User: An arginine on one of the target's strands faces this nanobody, flanked in the site by a valine and a leucine. The target is replication factor A protein 3 from Lipomycetaceae.

Target sequence: MNADGICPRVNAQYLKPYTESVVRLIGRVTQVNGDTAILDAAGSVTVHSTRDLVFTEGQIFEITGRVNADLSVKALDGINHGSDGNMDNVNKMVELVQRHKAFYYNI

Starting nanobody: QVQLAESGGGLVQPGGSLRLSCSASGGNERILEMGWYRQAPGKQRELVASIENTEKGPTNYADSVKGRFTISRDNVEKRVYLEMNNLKPEDTAVYYCNAVVRYHQYWGQGTQVTVSS

Predicted complex (target, then binder):
């Protein structure tokens, strides 16, 4: 039995339990190389896209994507939140929800 | 709220074929991806195949099914298909349709595929 639900919020430290799953990832772009970007989300996460996402260094993106076996993320959708966000607060939120994931994600 | 309906499961001998179908209805959210996962008794649910809802329609397959399974979609009907060929006993599982939108994903109730020698 699986319930429909919100995609889990992750960062670099919480990717492994979600391999082959769709997640939400918020991180700051630190490097762009073609269709691939490195995002800082309490660690480096490689994000791939074949969509019309334009990654820009320094910007915070919110990615809906699938976690690959190598812990990279294939982006299905992305939102550019600009450069002025607070990644410390984002990472604290991810820690909270992941430490209480049974409550937040009905698992 | 998106609702998913699967069909096409059943009992088949090794080497046989099945075609799974899944239709999505309801909801106002743009579907980003649809796909199939499976879960065998005592195992974690695993991705089988997915297809993105874009003009290029990129697909992704589990290594264990590459070359044997083919996913396809019909965007007009919000429907995906899984052609399963050369089935093996290890393909025995409940197969779940999945649809992804920006912040949520949806699951079907599952369809049993049994491959017995």
């Amino acid at each position: 039995m699986n319930a429909d639900g919100i995609c889990p919020r992750v960062n670099a430290q919480y990717l492994k339990p979600y391999t082959e799953s769709v997640v939400r990832l918020i991180g700051r772009v630190t490097q762009v190389n073609g269709d691939t970007a490195i995002l800082d989300a309490a660690g480096s996460v490689t994000v791939h896209s074949t969509r019309d996402l334009v990654f820009t260094e320094g910007q915070i993106f919110e990615i809906t994507g699938r976690v690959n076996a190598d812990l990279s993320v294939k982006a299905l959708d992305g939102i550019n939140h600009g450069s002025d966000g607070n990644m410390d607060n984002v990472n604290k939120m991810v820690e909270l929800v992941q430490r209480h994931k049974a409550f937040y994600y009905n698992i | 709220q998106v609702q998913l309906a699967e069909s096409g499961g059943g009992l088949v001998q090794p080497g046989g074929s099945l075609r799974l179908s899944c239709s999505a209805s309801g909801g106002n959210e743009r579907i980003l991806e649809m796909g199939w996962y499976r879960q065998a008794p005592g195992k974690q649910r695993e991705l089988v195949a997915s297809i993105e809802n874009t003009e290029k329609g990129p697909t992704n397959y589990a290594d264990s099914v590459k070359g044997r399974f083919t996913i396809s979609r019909d965007n007009v009907e919000k429907r995906v298909y899984l052609e399963m060929n050369n089935l093996k006993p290890e393909d025995t599982a409940v197969y779940y349709c999945n649809a992804v939108v920006r912040y949520h994903q949806y699951w079907g109730q599952g369809t049993q595929v049994t491959v017995s020698s």

How do they meet?

Advisor: That arginine, Arg66, forms a salt bridge with the binder's Glu33. The binder's CDR3 runs along the target's N-terminal loop, pairing backbone to backbone with Gly5 and Cys7, while CDR1 and CDR2 lie against target Leu76. Numbering is sequential along each chain, without an antibody scheme. Every structure and outcome here is computed, and none reflects a measured affinity. Each variant is compared with the baseline, the best design so far.

User: What does Q105W in CDR3 do?

Advisor: It ranks lower. Trp105 keeps glutamine's backbone hydrogen bond to target Gly5 and its contact with Cys7, and also reaches Pro8, Ser21 and Val22. The extra contact brings no benefit, perhaps because a large ring suits this partly polar spot poorly.

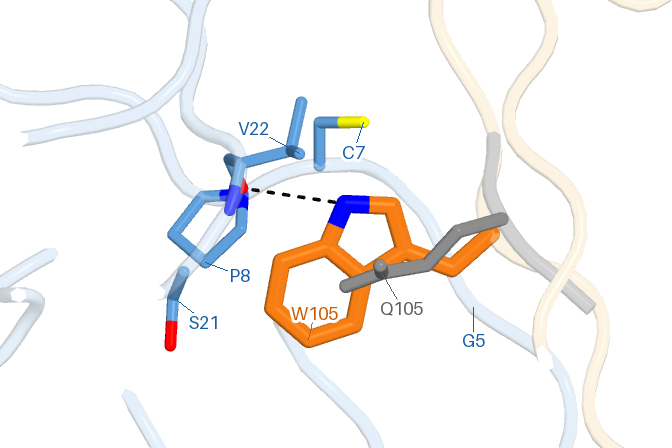
Q105W beside target Gly5, Cys7, Pro8, Ser21 and Val22, with the old side chain gray, the new one orange and target residues blue. Only one of the repeated predictions is pictured each time, with dashes for its possible hydrogen bonds; the text counts only contacts that most of the models share.

User: And S50V in CDR2 with R102K in CDR3?

Advisor: The pair is predicted to be tolerated. Lysine keeps arginine's positive charge, its salt bridge to target Asp77 and its contacts with Thr64 and Ile79. Binder position 50 only grazes target Arg66 either way. The baseline stays.

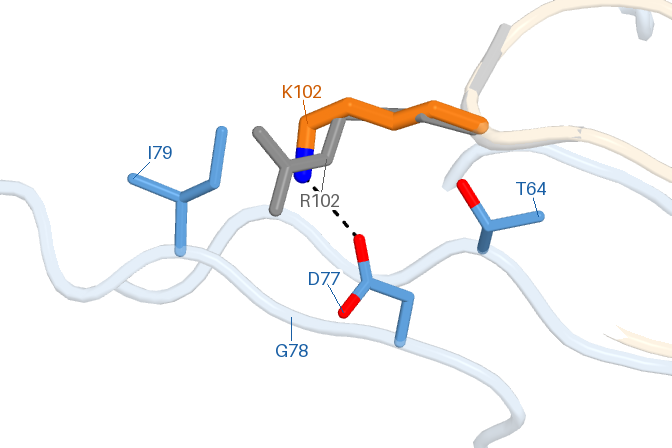
R102K with target Thr64, Asp77, Gly78 and Ile79.

User: What about E52Y, V100Y, R102H and Q105F together?

Advisor: This variant is far less likely to bind, by the model. It yields no reliable pose, so its contacts are unknown. It replaces the binder's salt-bridging Glu52 and Arg102 and introduces rings at every mutated position, but no single mutation can be blamed.

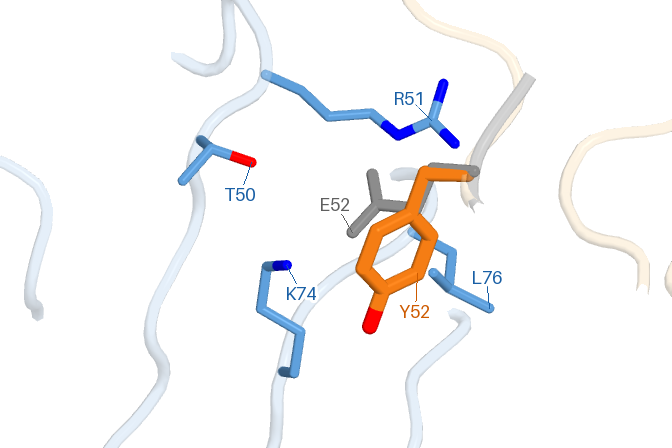
E52Y, laid onto the baseline's pose, with target Thr50, Arg51, Lys74 and Leu76.

User: How does E52Y fare alone?

Advisor: It underperforms in silico. Glu52 in CDR2 forms salt bridges with target Arg51 and Lys74, whereas tyrosine simply rests against Thr50, Lys74 and Leu76. Lost charge pairing, added bulk or both could account for the drop.

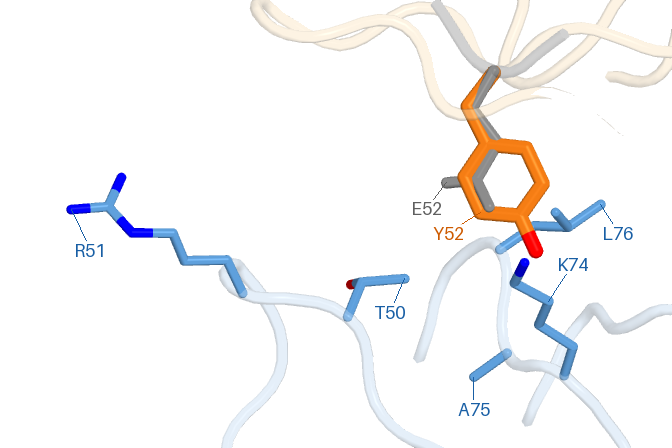
E52Y among target Thr50, Arg51, Lys74, Ala75 and Leu76.

User: What happens with T54S in CDR2 and Y106Q in CDR3?

Advisor: The ranking hardly moves. The binder gives up Thr54's faint touch on target Arg51 and Tyr106's contact with Asp4, while its Arg30 gains a salt bridge to target Asp77. The lost contacts may be minor, or offset by that gain. Neither mutation is kept.

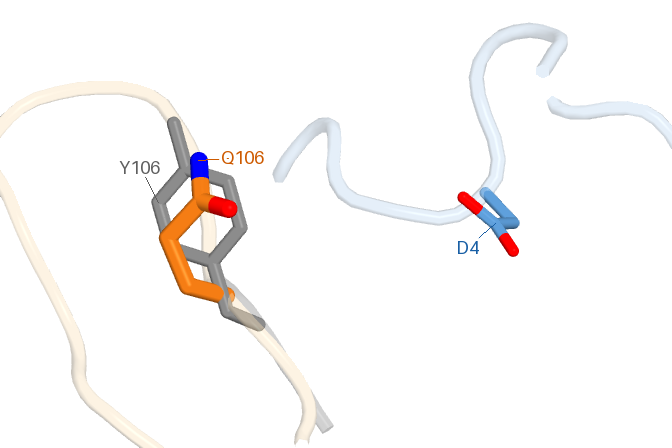
Y106Q near target Asp4.

User: And N28S in CDR1, with V101T, H104G and Q105E in CDR3?

Advisor: No clear change in affinity is expected, so the baseline stands. Glu105 adds a salt bridge to target Arg66 and touches Val22, but Gly104 loses most of histidine's contact with Gly5 and Ile6, and the binder's framework loses its contacts with target Glu20. Gains and losses may cancel. Binder positions 28 and 101 make little or no contact.

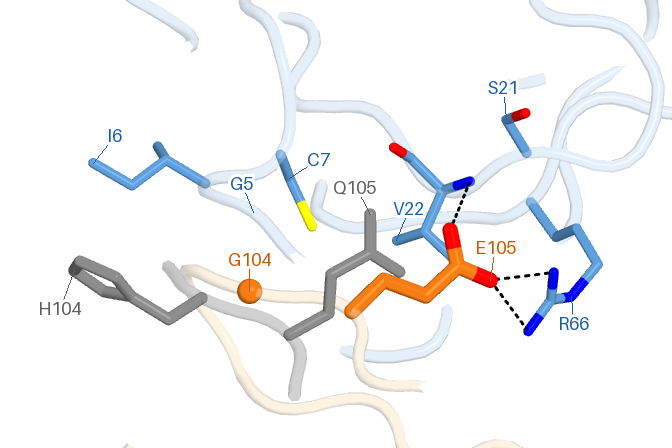
Q105E and H104G with target Gly5, Ile6, Cys7, Ser21, Val22 and Arg66.

User: What does R102N with H104Y do?

Advisor: It ranks level with the baseline and is not adopted. Tyr104 lies against target Gly5 and Ile6 as histidine does. Asn102 gives up the salt bridge to target Asp77 and the contact with Ile79, so these seem dispensable here, unless the tyrosine compensates.

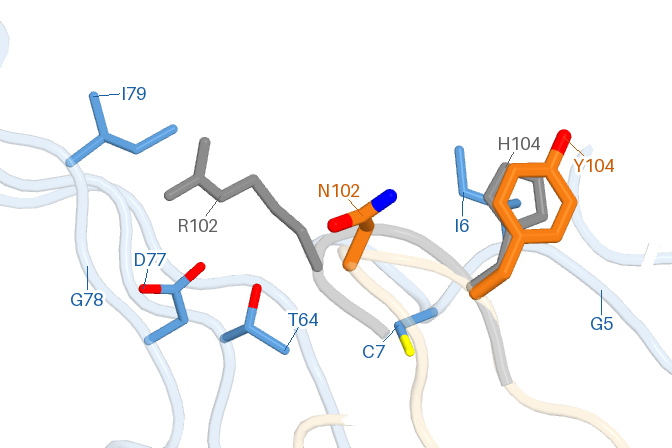
H104Y and R102N with target Gly5, Ile6, Cys7, Thr64, Asp77, Gly78 and Ile79.

User: What about V101E in CDR3?

Advisor: It is expected to enhance affinity and becomes the baseline. Valine only brushes target Thr64, and glutamate only brushes Thr64 and Cys7, so the contacts do not explain the gain.

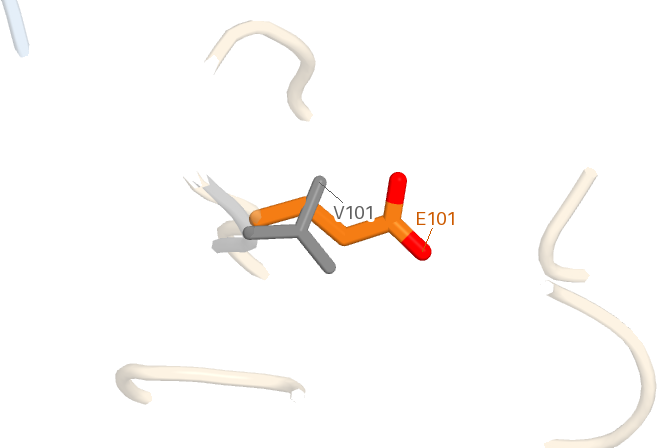
V101E, with no target residue close enough to be drawn.

User: And V100A with Q105E, both in CDR3?

Advisor: This variant ranks higher, and both mutations carry forward. Glu105 retains the backbone bond to target Gly5, adds a hydrogen bond to the backbone of Val22 and pairs with Arg66. Ala100 still touches target Val22, and the binder's Glu33 gains a salt bridge to Lys74. An acid beside the target's arginine is an appealing explanation, but Q105E also appears in an earlier, neutral variant, and the smaller residue at 100 may contribute.

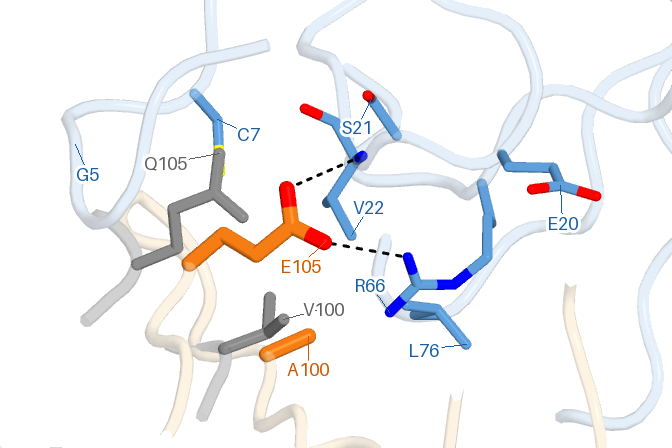
Q105E and V100A with target Gly5, Cys7, Glu20, Ser21, Val22, Arg66 and Leu76.

User: What comes of E52L, E101T, Y103R and H104G?

Advisor: The set outperforms the baseline in silico and replaces it. Leu52 trades the salt bridges to target Arg51 and Lys74 for nonpolar contact with Lys74. Arg103 loses tyrosine's contact with target Arg24 but extends the backbone pairing from Cys7 to Ile6, while Thr101 and Gly104 only skim the surface. The binder's Leu32 now reaches target Thr64, and its Arg102 bonds to Arg24. Flexible glycine may help CDR3 settle, though the credit cannot be divided.

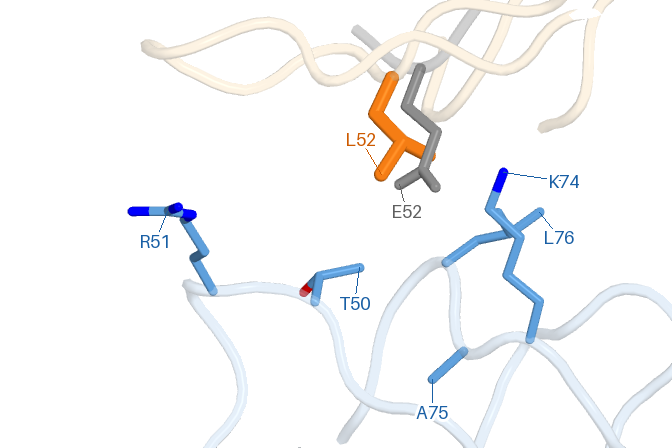
E52L with target Thr50, Arg51, Lys74, Ala75 and Leu76.

User: How about R30K in CDR1 with G104E in CDR3?

Advisor: Together they are predicted to be severely damaging. Lys30 drops the salt bridge that Arg30 makes with target Asp77 in this baseline. Glu104 presses against target Gly5 and Ile6, while the binder's bonds from Arg103 to Ile6 and from Arg102 to Arg24 disappear. The glutamate may disturb the way CDR3 lies, but either mutation could be responsible.

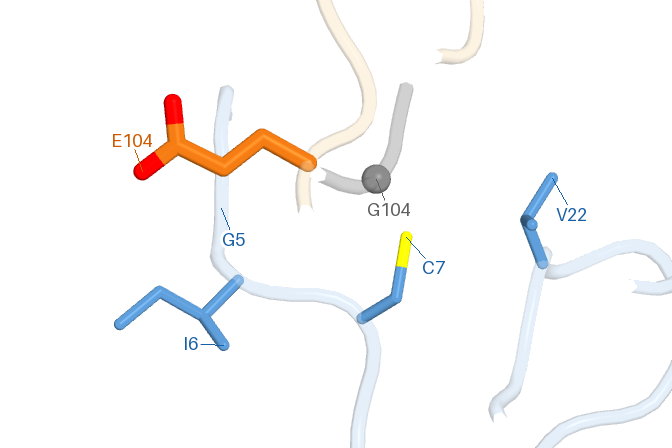
G104E beside target Gly5, Ile6, Cys7 and Val22.

User: What does E105T do?

Advisor: It is expected to reduce affinity sharply. Threonine keeps the backbone bond to target Gly5 and still touches Val22, but loses the salt bridge to Arg66 and the hydrogen bond to Val22's backbone. The binder's Arg30, Leu32 and Arg102 also shed contacts. As this is a lone mutation, it suggests that glutamate's reach and charge help hold the wider interface in place.

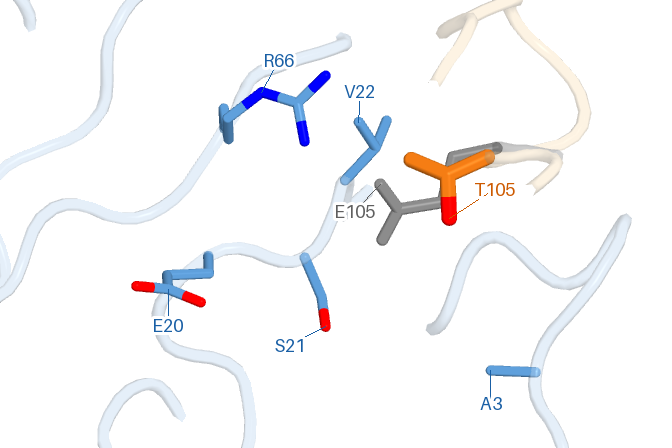
E105T with target Ala3, Glu20, Ser21, Val22 and Arg66.

User: And R30S with L52Q?

Advisor: Both are predicted to be tolerated together, leaving the baseline as it is. Gln52 touches target Leu76 instead of Lys74. Ser30 loses the bridge to target Asp77, which hints that G104E, more than the loss of that bridge, lies behind the drop with R30K and G104E.

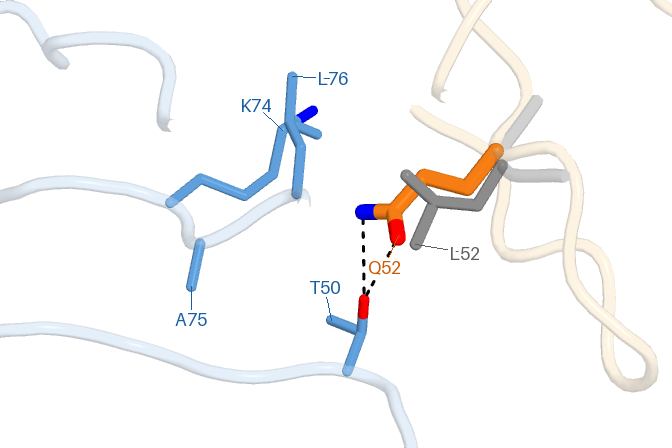
L52Q with target Thr50, Lys74, Ala75 and Leu76.

User: What about N28S and E29F in CDR1, with L52E and K56R in CDR2?

Advisor: By the model, binding is about as likely as before, and nothing is carried forward. Glu52 restores the salt bridges to target Arg51 and Lys74. Lys56 sits near the similarly charged target Arg51, whereas Arg56 bonds to the backbone of Thr50. Binder positions 28 and 29 make no lasting contact. The new polar links bring no net gain, perhaps because exposed charges already interact well with water.

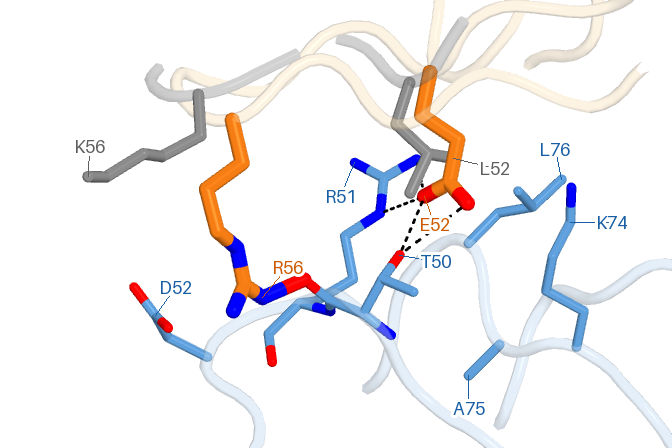
L52E and K56R with target Thr50, Arg51, Asp52, Lys74, Ala75 and Leu76.

User: How does L52W with Y106N fare?

Advisor: It ranks lower. Trp52 spreads over target Thr50, Lys74 and Leu76, much as tyrosine does there, and Asn106 keeps contact with target Asp4 but loses Gly5. Since E52Y also underperforms and Y106Q is tolerated in an earlier pair, the bulky ring is the likelier cause, though it is not isolated.

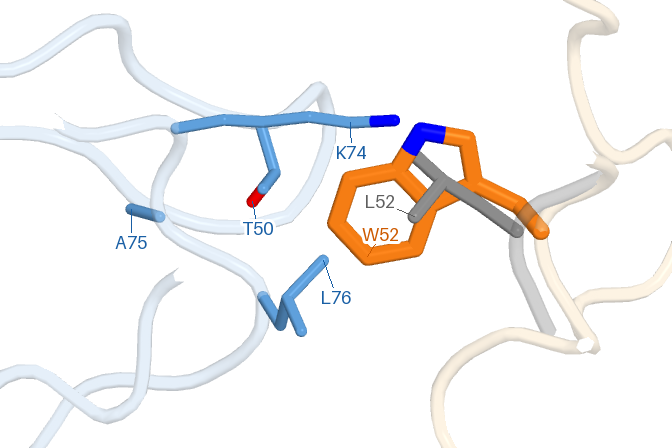
L52W with target Thr50, Lys74, Ala75 and Leu76.

User: And T101L?

Advisor: It is predicted to be neutral and is not kept. Both side chains only graze target Val22 and Thr64. The binder's Arg103 loses its backbone bond to target Ile6, so that bond alone seems not to be decisive.

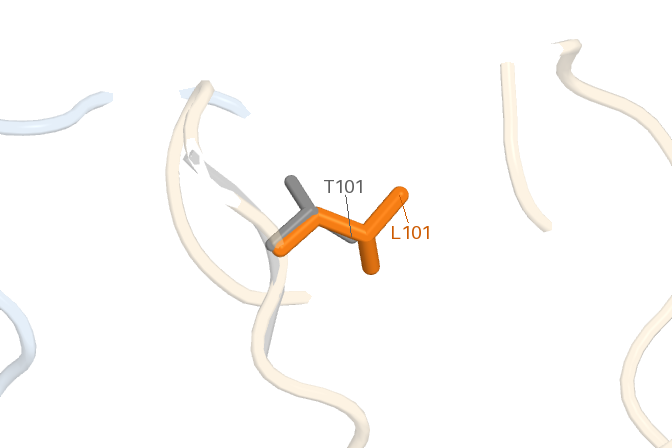
T101L, with no target residue near enough to be shown.

User: What happens with L32M in CDR1 and R102V in CDR3?

Advisor: The variant ranks far lower, and the model cannot place it with confidence. In the baseline, Leu32 nestles against target Thr64, Leu76 and Asp77, while Arg102 engages Arg24, Asp77 and Ile79. Changing both may undo this shared patch, but their separate effects are unknown.

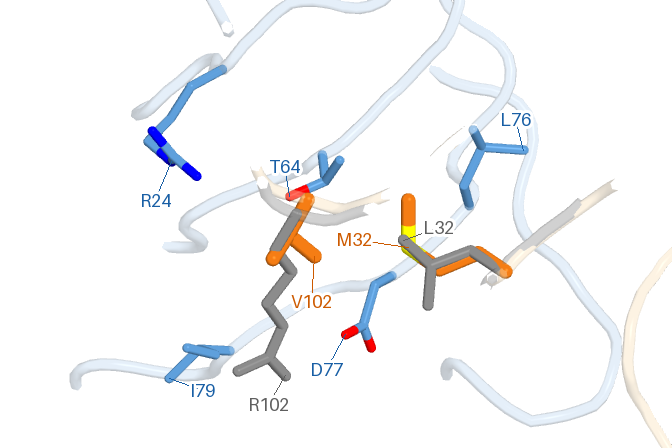
R102V and L32M, laid onto the baseline's pose, with target Arg24, Thr64, Leu76, Asp77 and Ile79.

User: What about L32I?

Advisor: It underperforms heavily in silico. Isoleucine still meets target Leu76 and Asp77 but no longer Thr64. That contact also vanishes in the neutral variant containing L52E, so its loss is an incomplete explanation. Isoleucine branches closer to the backbone than leucine, which may spoil the fit or the shape of CDR1.

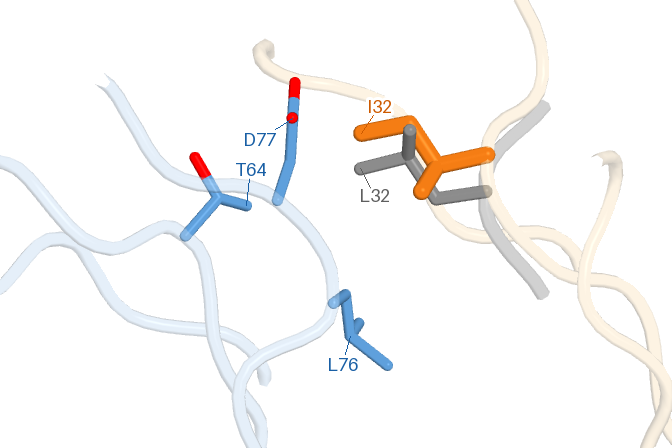
L32I with target Thr64, Leu76 and Asp77.

User: Which design is best overall?

Advisor: The one carrying E52L, V100A, V101T, Y103R, H104G and Q105E relative to the start. It ranks far higher than the starting nanobody, and its predicted interface is confident.

Final sequence: QVQLAESGGGLVQPGGSLRLSCSASGGNERILEMGWYRQAPGKQRELVASILNTEKGPTNYADSVKGRFTISRDNVEKRVYLEMNNLKPEDTAVYYCNAATRRGEYWGQGTQVTVSS

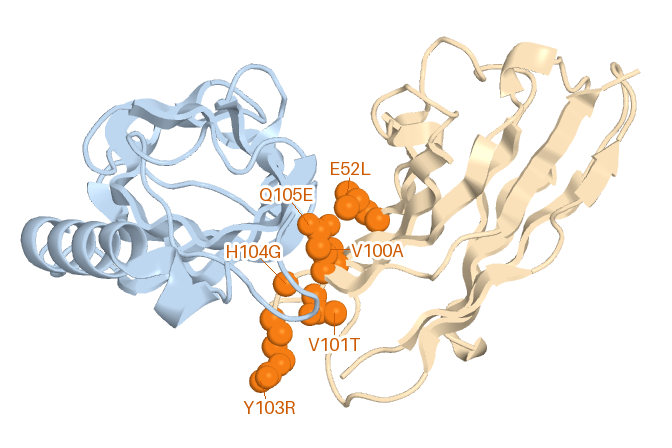
The final complex, with the target pale blue, the binder pale orange and side chains that differ from the start as orange spheres.

User: What does this target want from a binder?

Advisor: The predictions favor a CDR3 that pairs with the backbone of target Gly5, Ile6 and Cys7, with glutamate at binder position 105 reaching Arg66 and Val22. They also favor leucine at 32 against target Thr64, Leu76 and Asp77. The binder's Glu33 bridges target Arg66 and Lys74, and its Arg102 meets Asp77, although Glu33 is never varied and position 102 accepts lysine or asparagine in early variants.

Binder position 52 appears to suit a medium-sized side chain, whether leucine, glutamine or glutamate, and 101 is permissive. Alanine at 100, arginine at 103 and glycine at 104 belong to the best design without being individually tested.

The predictions argue against tryptophan or threonine at 105, isoleucine at 32, large aromatics at 52 and, less certainly, glutamate at 104. Across this site they favor fit and well-placed charge over added bulk.